Engineer: The target is an acyl dehydratase from Pseudomonadota, with this sequence: MELDRSLVGSATAPFVVEVEKGAIRAFADAIGDDNRLARDEDFARSKGYGGLVAPPTFPASFRPPERQPWLLGLDEGRILAGEQYFKYARPVVSGDVLTCRLHFVRVDEKAGRSGAMLLVVQELRAADAHGDLVVANGRVVIYRAAGRLPAA

The starting nanobody, numbered sequentially along its chain, is: QVQLQESGGGLVQAGGSLRLSCAASGRTISTMGVGWYRQAPGKEREFVATITSSGRTNYADSVKGRFTISRDNAKNTVYLQMNSLKPEDTAVYYCAAIDRYDDDTGRTIHIKYYWGQGTQVTVSS

Analyst: All structures and binding changes here come from predictions of each variant's interface, not from measurements.

Engineer: What does I109V do in the binder's CDR3?

Analyst: The modelled interaction stays about the same. Valine keeps isoleucine's backbone hydrogen bond and side-chain contact with target F86, but no longer reaches target P56. That contact appears dispensable. The starting design remains the baseline.

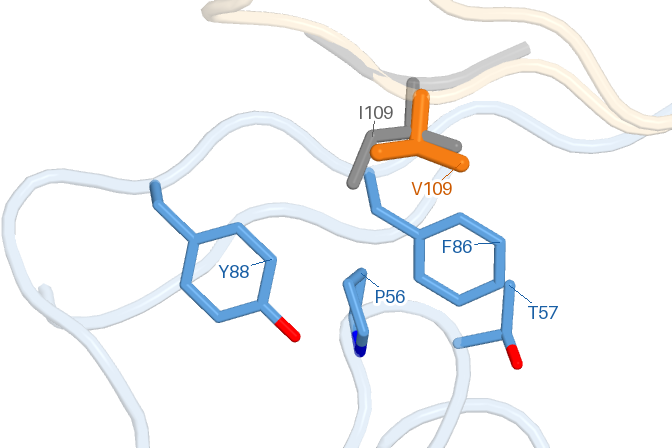
I109V beside target P56, T57, F86 and Y88, with the old side chain gray, the new one orange and target residues blue. In every panel, a dashed line is a polar contact in that particular model; the discussion ignores those that don't recur across predictions.

Engineer: And R56F/I98M/I109V together?

Analyst: That is a predicted gain, and all three edits enter the baseline. In CDR2, R56 hydrogen-bonds to the backbone of target D29, whereas F56 lies against target A30, I31 and G32. In CDR3, position 98 makes no lasting contact either way, V109 behaves as before, and R107 gains a hydrogen bond to the backbone of target A89. A ring covering a largely nonpolar patch is a plausible cause, though this variant doesn't isolate it.

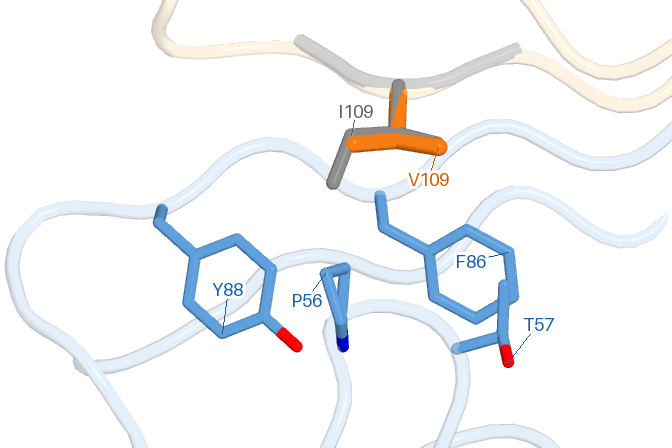
The I109V edit with target P56, T57, F86 and Y88.

Engineer: How about R100W/I111Y/Y113G, all in CDR3?

Analyst: The modelled interface deteriorates sharply, and the binder cannot be placed reliably. In the baseline, R100 grazes target P56, I111 pairs its backbone with target Q84 and touches F86, and Y113 covers target A81, G82 and E83. Added bulk at 100 or 111 could be responsible, as could the missing ring at 113.

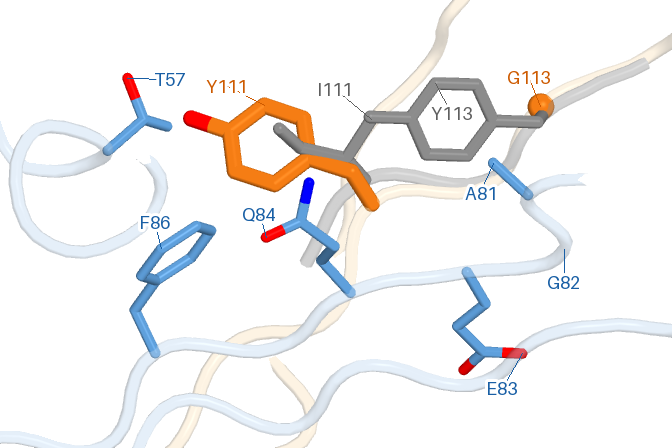
I111Y and Y113G laid onto the baseline's pose, near target T57, A81 to Q84 and F86.

Engineer: What happens with R100W alone?

Analyst: It gives a large predicted loss, again with no dependable binding arrangement. Arginine's light contact with target P56 hardly explains that, though a rigid indole may not fit where a flexible chain does. Since this edit suffices for a large loss, the previous variant says little about I111Y or Y113G.

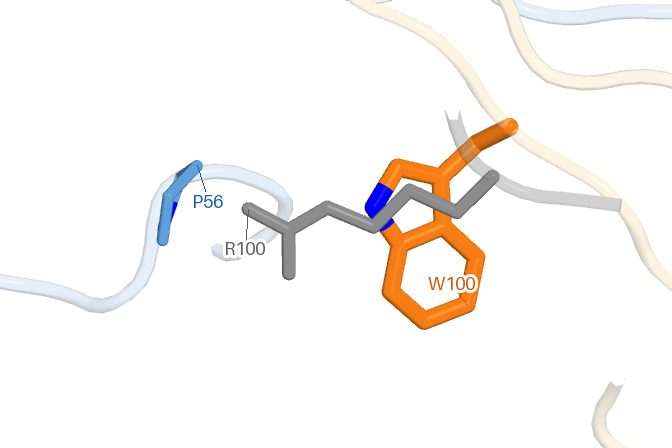
R100W laid onto the baseline's pose, beside target P56.

Engineer: What about T52N/R100G/Y113F?

Analyst: The modelled interaction gets weaker. In CDR2, T52 only brushes target I31, while N52 hydrogen-bonds to its backbone. G100 loses the light contact with target P56. F113 still covers target A81 to E83 and pairs with the G82 backbone, but lacks tyrosine's hydroxyl and the hydrogen bond to target Q84. Either loss might outweigh the new bond, but the edits can't be separated.

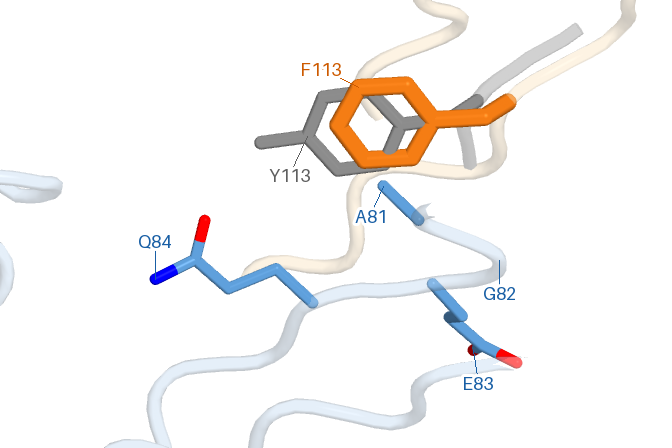
Y113F with target A81, G82, E83 and Q84.

Engineer: How does a larger ring in CDR2 fare, with F56W?

Analyst: The prediction is essentially unchanged, so F56 stays. Phenylalanine spans target A30 to G32, while tryptophan rests only on G32, and binder R107 loses its bond to the target A89 backbone. This patch seems to accept either aromatic side chain.

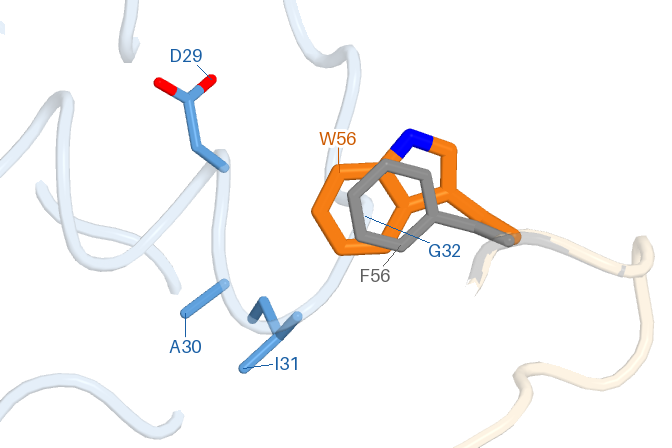
F56W beside target D29, A30, I31 and G32.

Engineer: Back in CDR3, what does V109G do?

Analyst: The modelled interaction gets much weaker, and the binder's placement becomes uncertain. Valine meets target F86 through both backbone and side chain. Glycine could still make the backbone bond, but it removes the nonpolar contact and adds flexibility, which probably unsettles the pairing with the target strand.

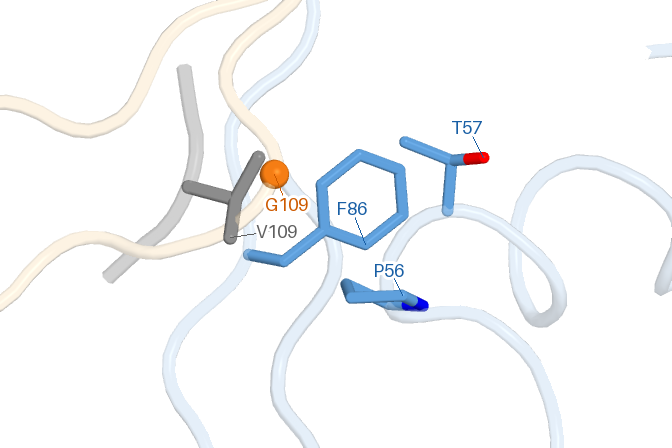
V109G near target P56, T57 and F86.

Engineer: And Y113Q?

Analyst: A large loss is predicted, with no reliable placement of the binder. Tyrosine lies across target A81, G82 and E83 and hydrogen-bonds to Q84. Glutamine can also form hydrogen bonds, but it lacks the broad, flat face that likely suits the backbone exposed at target G82.

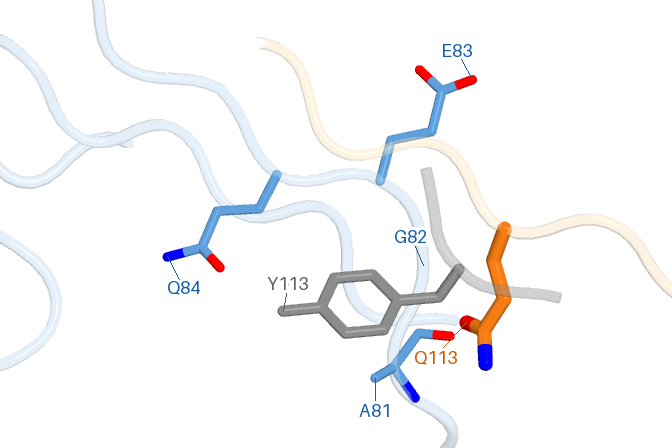
Y113Q alongside target A81 to Q84.

Engineer: What comes of R107N in the same loop?

Analyst: The modelled interface holds about level, and R107 stays. Asparagine keeps the backbone pairing with target Y88 and gives up the bond to the A89 backbone. This position seems to contribute mainly through its main chain.

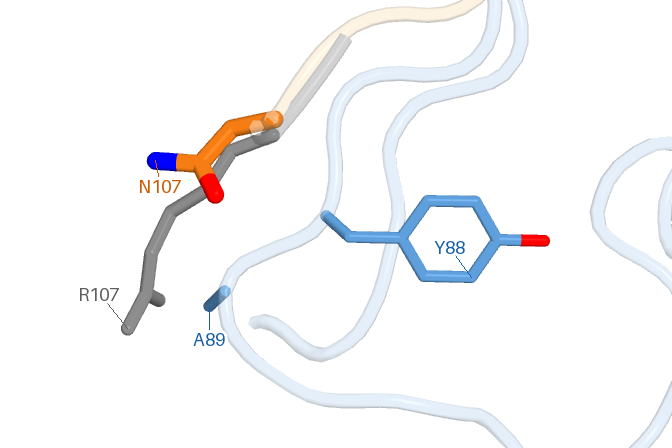
R107N with target Y88 and A89.

Engineer: What about Y101R, also in CDR3?

Analyst: The modelled interface improves, and R101 joins the baseline. Neither tyrosine nor arginine makes a persistent target contact here, and binder T108 loses its packing against target K87. The contacts don't explain this gain.

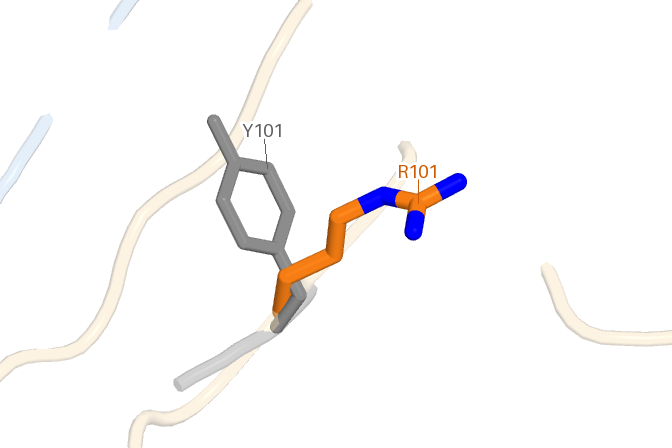
Y101R, with no target residue close enough to be drawn.

Engineer: How does V109M compare with that baseline?

Analyst: There is no appreciable predicted change. Methionine retains the backbone bond and packing with target F86 and also reaches target P56 and T57. There appears to be room for a longer nonpolar chain, but little reward for filling it. V109 stays.

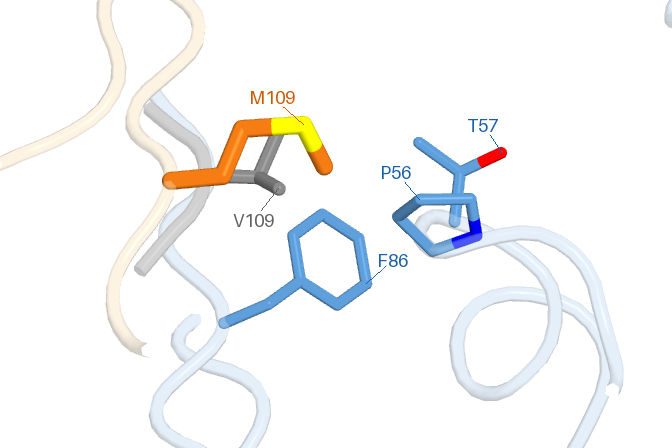
V109M among target P56, T57 and F86.

Engineer: And the combination F56R/R107N/V109I?

Analyst: That brings a predicted loss. R56 gives up the ring's contacts with target A30 and I31, though it touches G32, hydrogen-bonds to that backbone and forms a salt bridge with target D34. N107 still pairs with target Y88, and I109 keeps target F86 while adding P56 and Y88. The swaps at 107 and 109 are neutral singly in earlier designs, so F56R is the likeliest cause, by inference only.

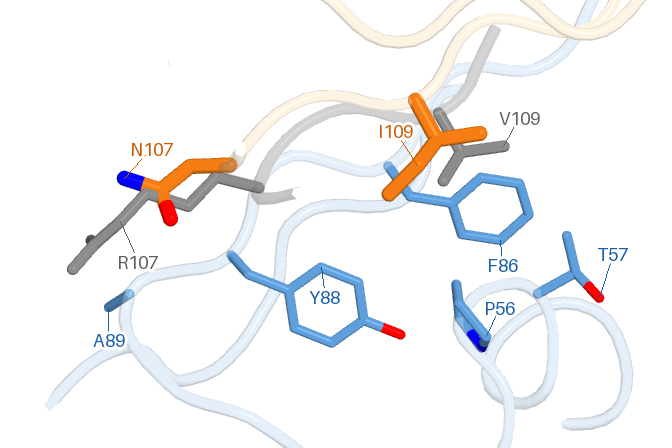
V109I and R107N with target P56, T57, F86, Y88 and A89.

Engineer: What does T108Y do in CDR3?

Analyst: The modelled interaction gets stronger, making this the baseline. Threonine only skims target F86 and K87, whereas tyrosine rests against Y85 and K87. Those side chains project from the same face of the target strand, and an aromatic ring plausibly suits both the Y85 ring and lysine's hydrocarbon stem. Binder H110 also trades its contact with target Y85 for a hydrogen bond to E83, which may contribute.

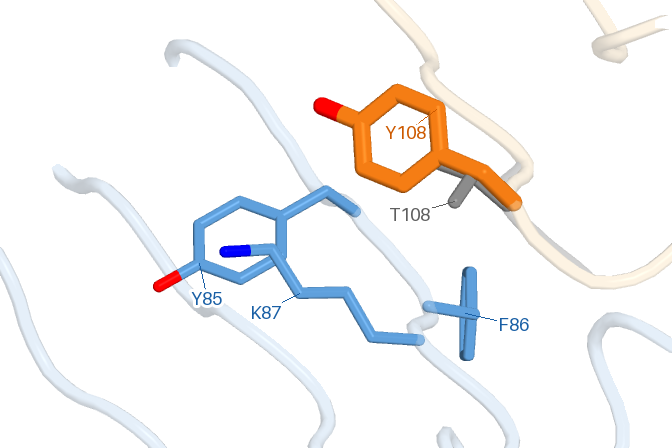
T108Y beside target Y85, F86 and K87.

Engineer: How does R100L fare?

Analyst: The modelled interface deteriorates, so R100 stays. Arginine lightly touches target P56 and T57, and leucine only brushes T57. Such faint contacts explain little. Taken with the tryptophan and glycine variants, the result suggests that arginine's charge or its effect on the loop's shape matters.

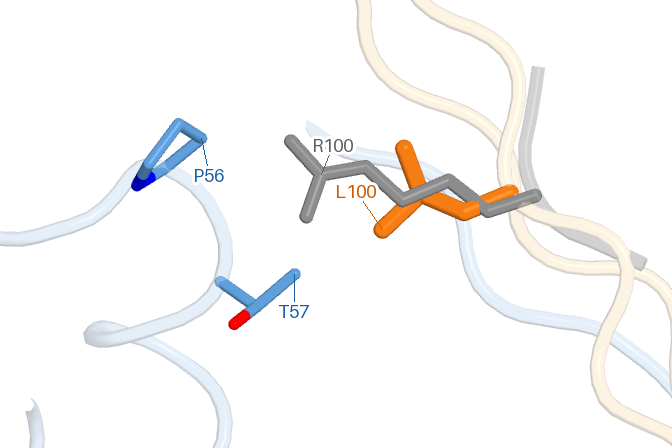
R100L near target P56 and T57.

Engineer: What about V109I by itself?

Analyst: It makes little difference to the prediction, and V109 is kept. Isoleucine preserves valine's interactions with target F86 and adds contact with target P56 and Y88. As with methionine, extra contact brings no predicted gain, so valine's size seems sufficient.

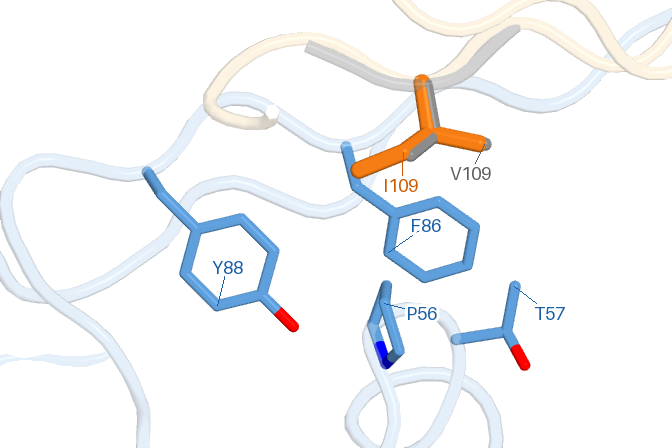
V109I with target P56, T57, F86 and Y88.

Engineer: And Y113N?

Analyst: The result is a predicted loss. Asparagine keeps the backbone bond with target G82, but loses tyrosine's packing across target A81 to E83 and the hydrogen bond to Q84. In CDR2, N58 also loses contact with target A30. Backbone pairing alone apparently cannot replace the ring.

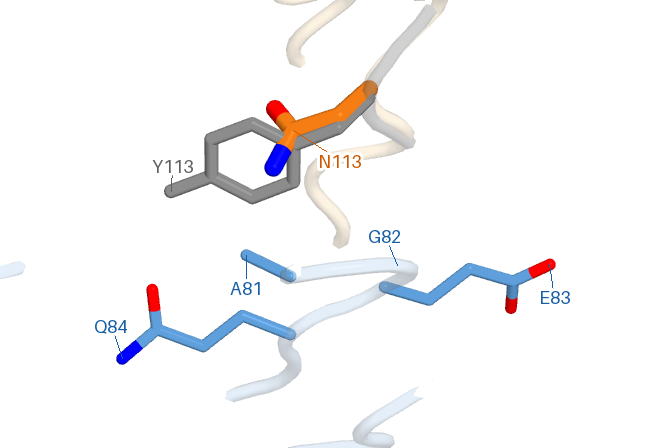
Y113N beside target A81, G82, E83 and Q84.

Engineer: What happens with a nonpolar side chain there, Y113L?

Analyst: The modelled interaction becomes far weaker, leaving no trustworthy structure to read new contacts from. Branched leucine probably cannot lie over target A81 to E83 as tyrosine does, and its side chain cannot hydrogen-bond to target Q84. Being hydrophobic seems insufficient here.

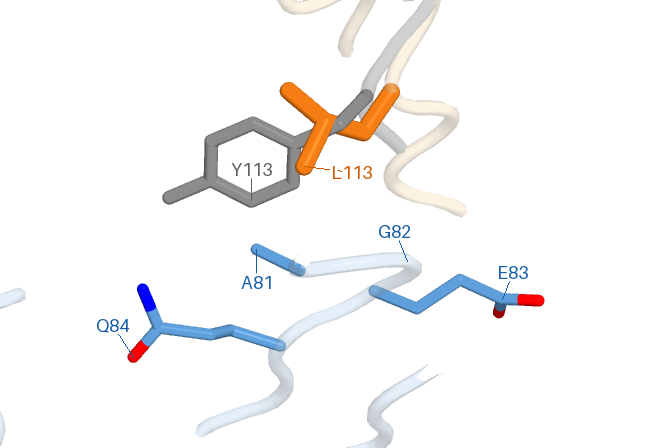
Y113L laid onto the baseline's pose, near target A81 to Q84.

Engineer: And Y113W?

Analyst: The modelled interface is about as good as the baseline's, so Y113 stays. Tryptophan loses the contact with target E83, but covers A81 and G82 and keeps the hydrogen bonds to the G82 backbone and Q84. That fits a preference for a flat ring with a polar group.

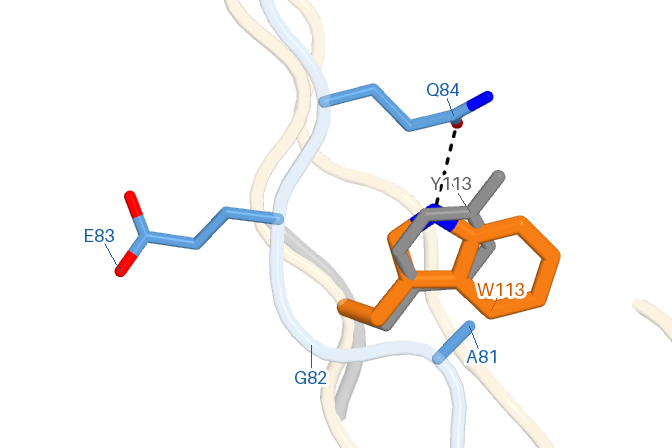
Y113W with target A81, G82, E83 and Q84.

Engineer: Which design comes out best overall?

Analyst: The one carrying R56F/I98M/Y101R/T108Y/I109V, a large predicted gain over the start, with a confidently modelled interface. Its sequence is: QVQLQESGGGLVQAGGSLRLSCAASGRTISTMGVGWYRQAPGKEREFVATITSSGFTNYADSVKGRFTISRDNAKNTVYLQMNSLKPEDTAVYYCAAMDRRDDDTGRYVHIKYYWGQGTQVTVSS

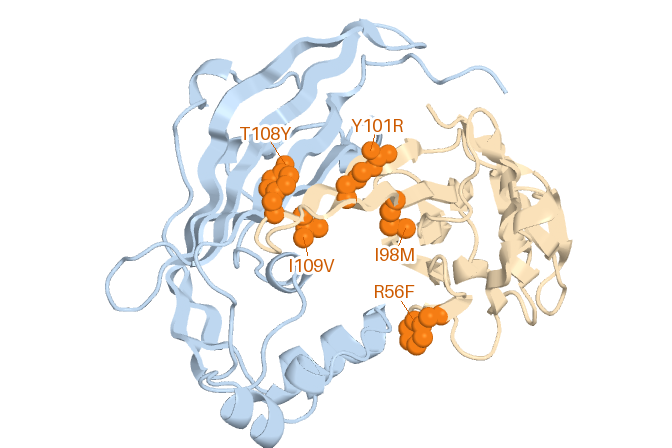
The whole final complex, with the target pale blue, the binder pale orange and side chains that differ from the start as orange spheres.

Engineer: So what does this target want from a binder?

Analyst: The predictions favor a CDR3 that runs alongside the target strand, with the backbones of binder 107, 109, 111 and 113 pairing with target Y88, F86, Q84 and G82 respectively. Framework R45 and W115 sit against target L80, although no variant tests them.

Along that stretch, they favor tyrosine or tryptophan at binder 113, tyrosine at 108 against target Y85 and K87, and a nonpolar side chain at 109, where valine, isoleucine and methionine do similarly well. Position 107 accepts arginine or asparagine. In CDR2, an aromatic residue at 56 near target G32 looks preferable to arginine, though that comparison rests on combined edits. Arginine is favored at binder 100 and 101 for reasons the contacts leave unclear, and M98 has no demonstrated contribution of its own.

The predictions argue against glycine at 109, glutamine, asparagine or leucine at 113, and tryptophan or leucine at 100.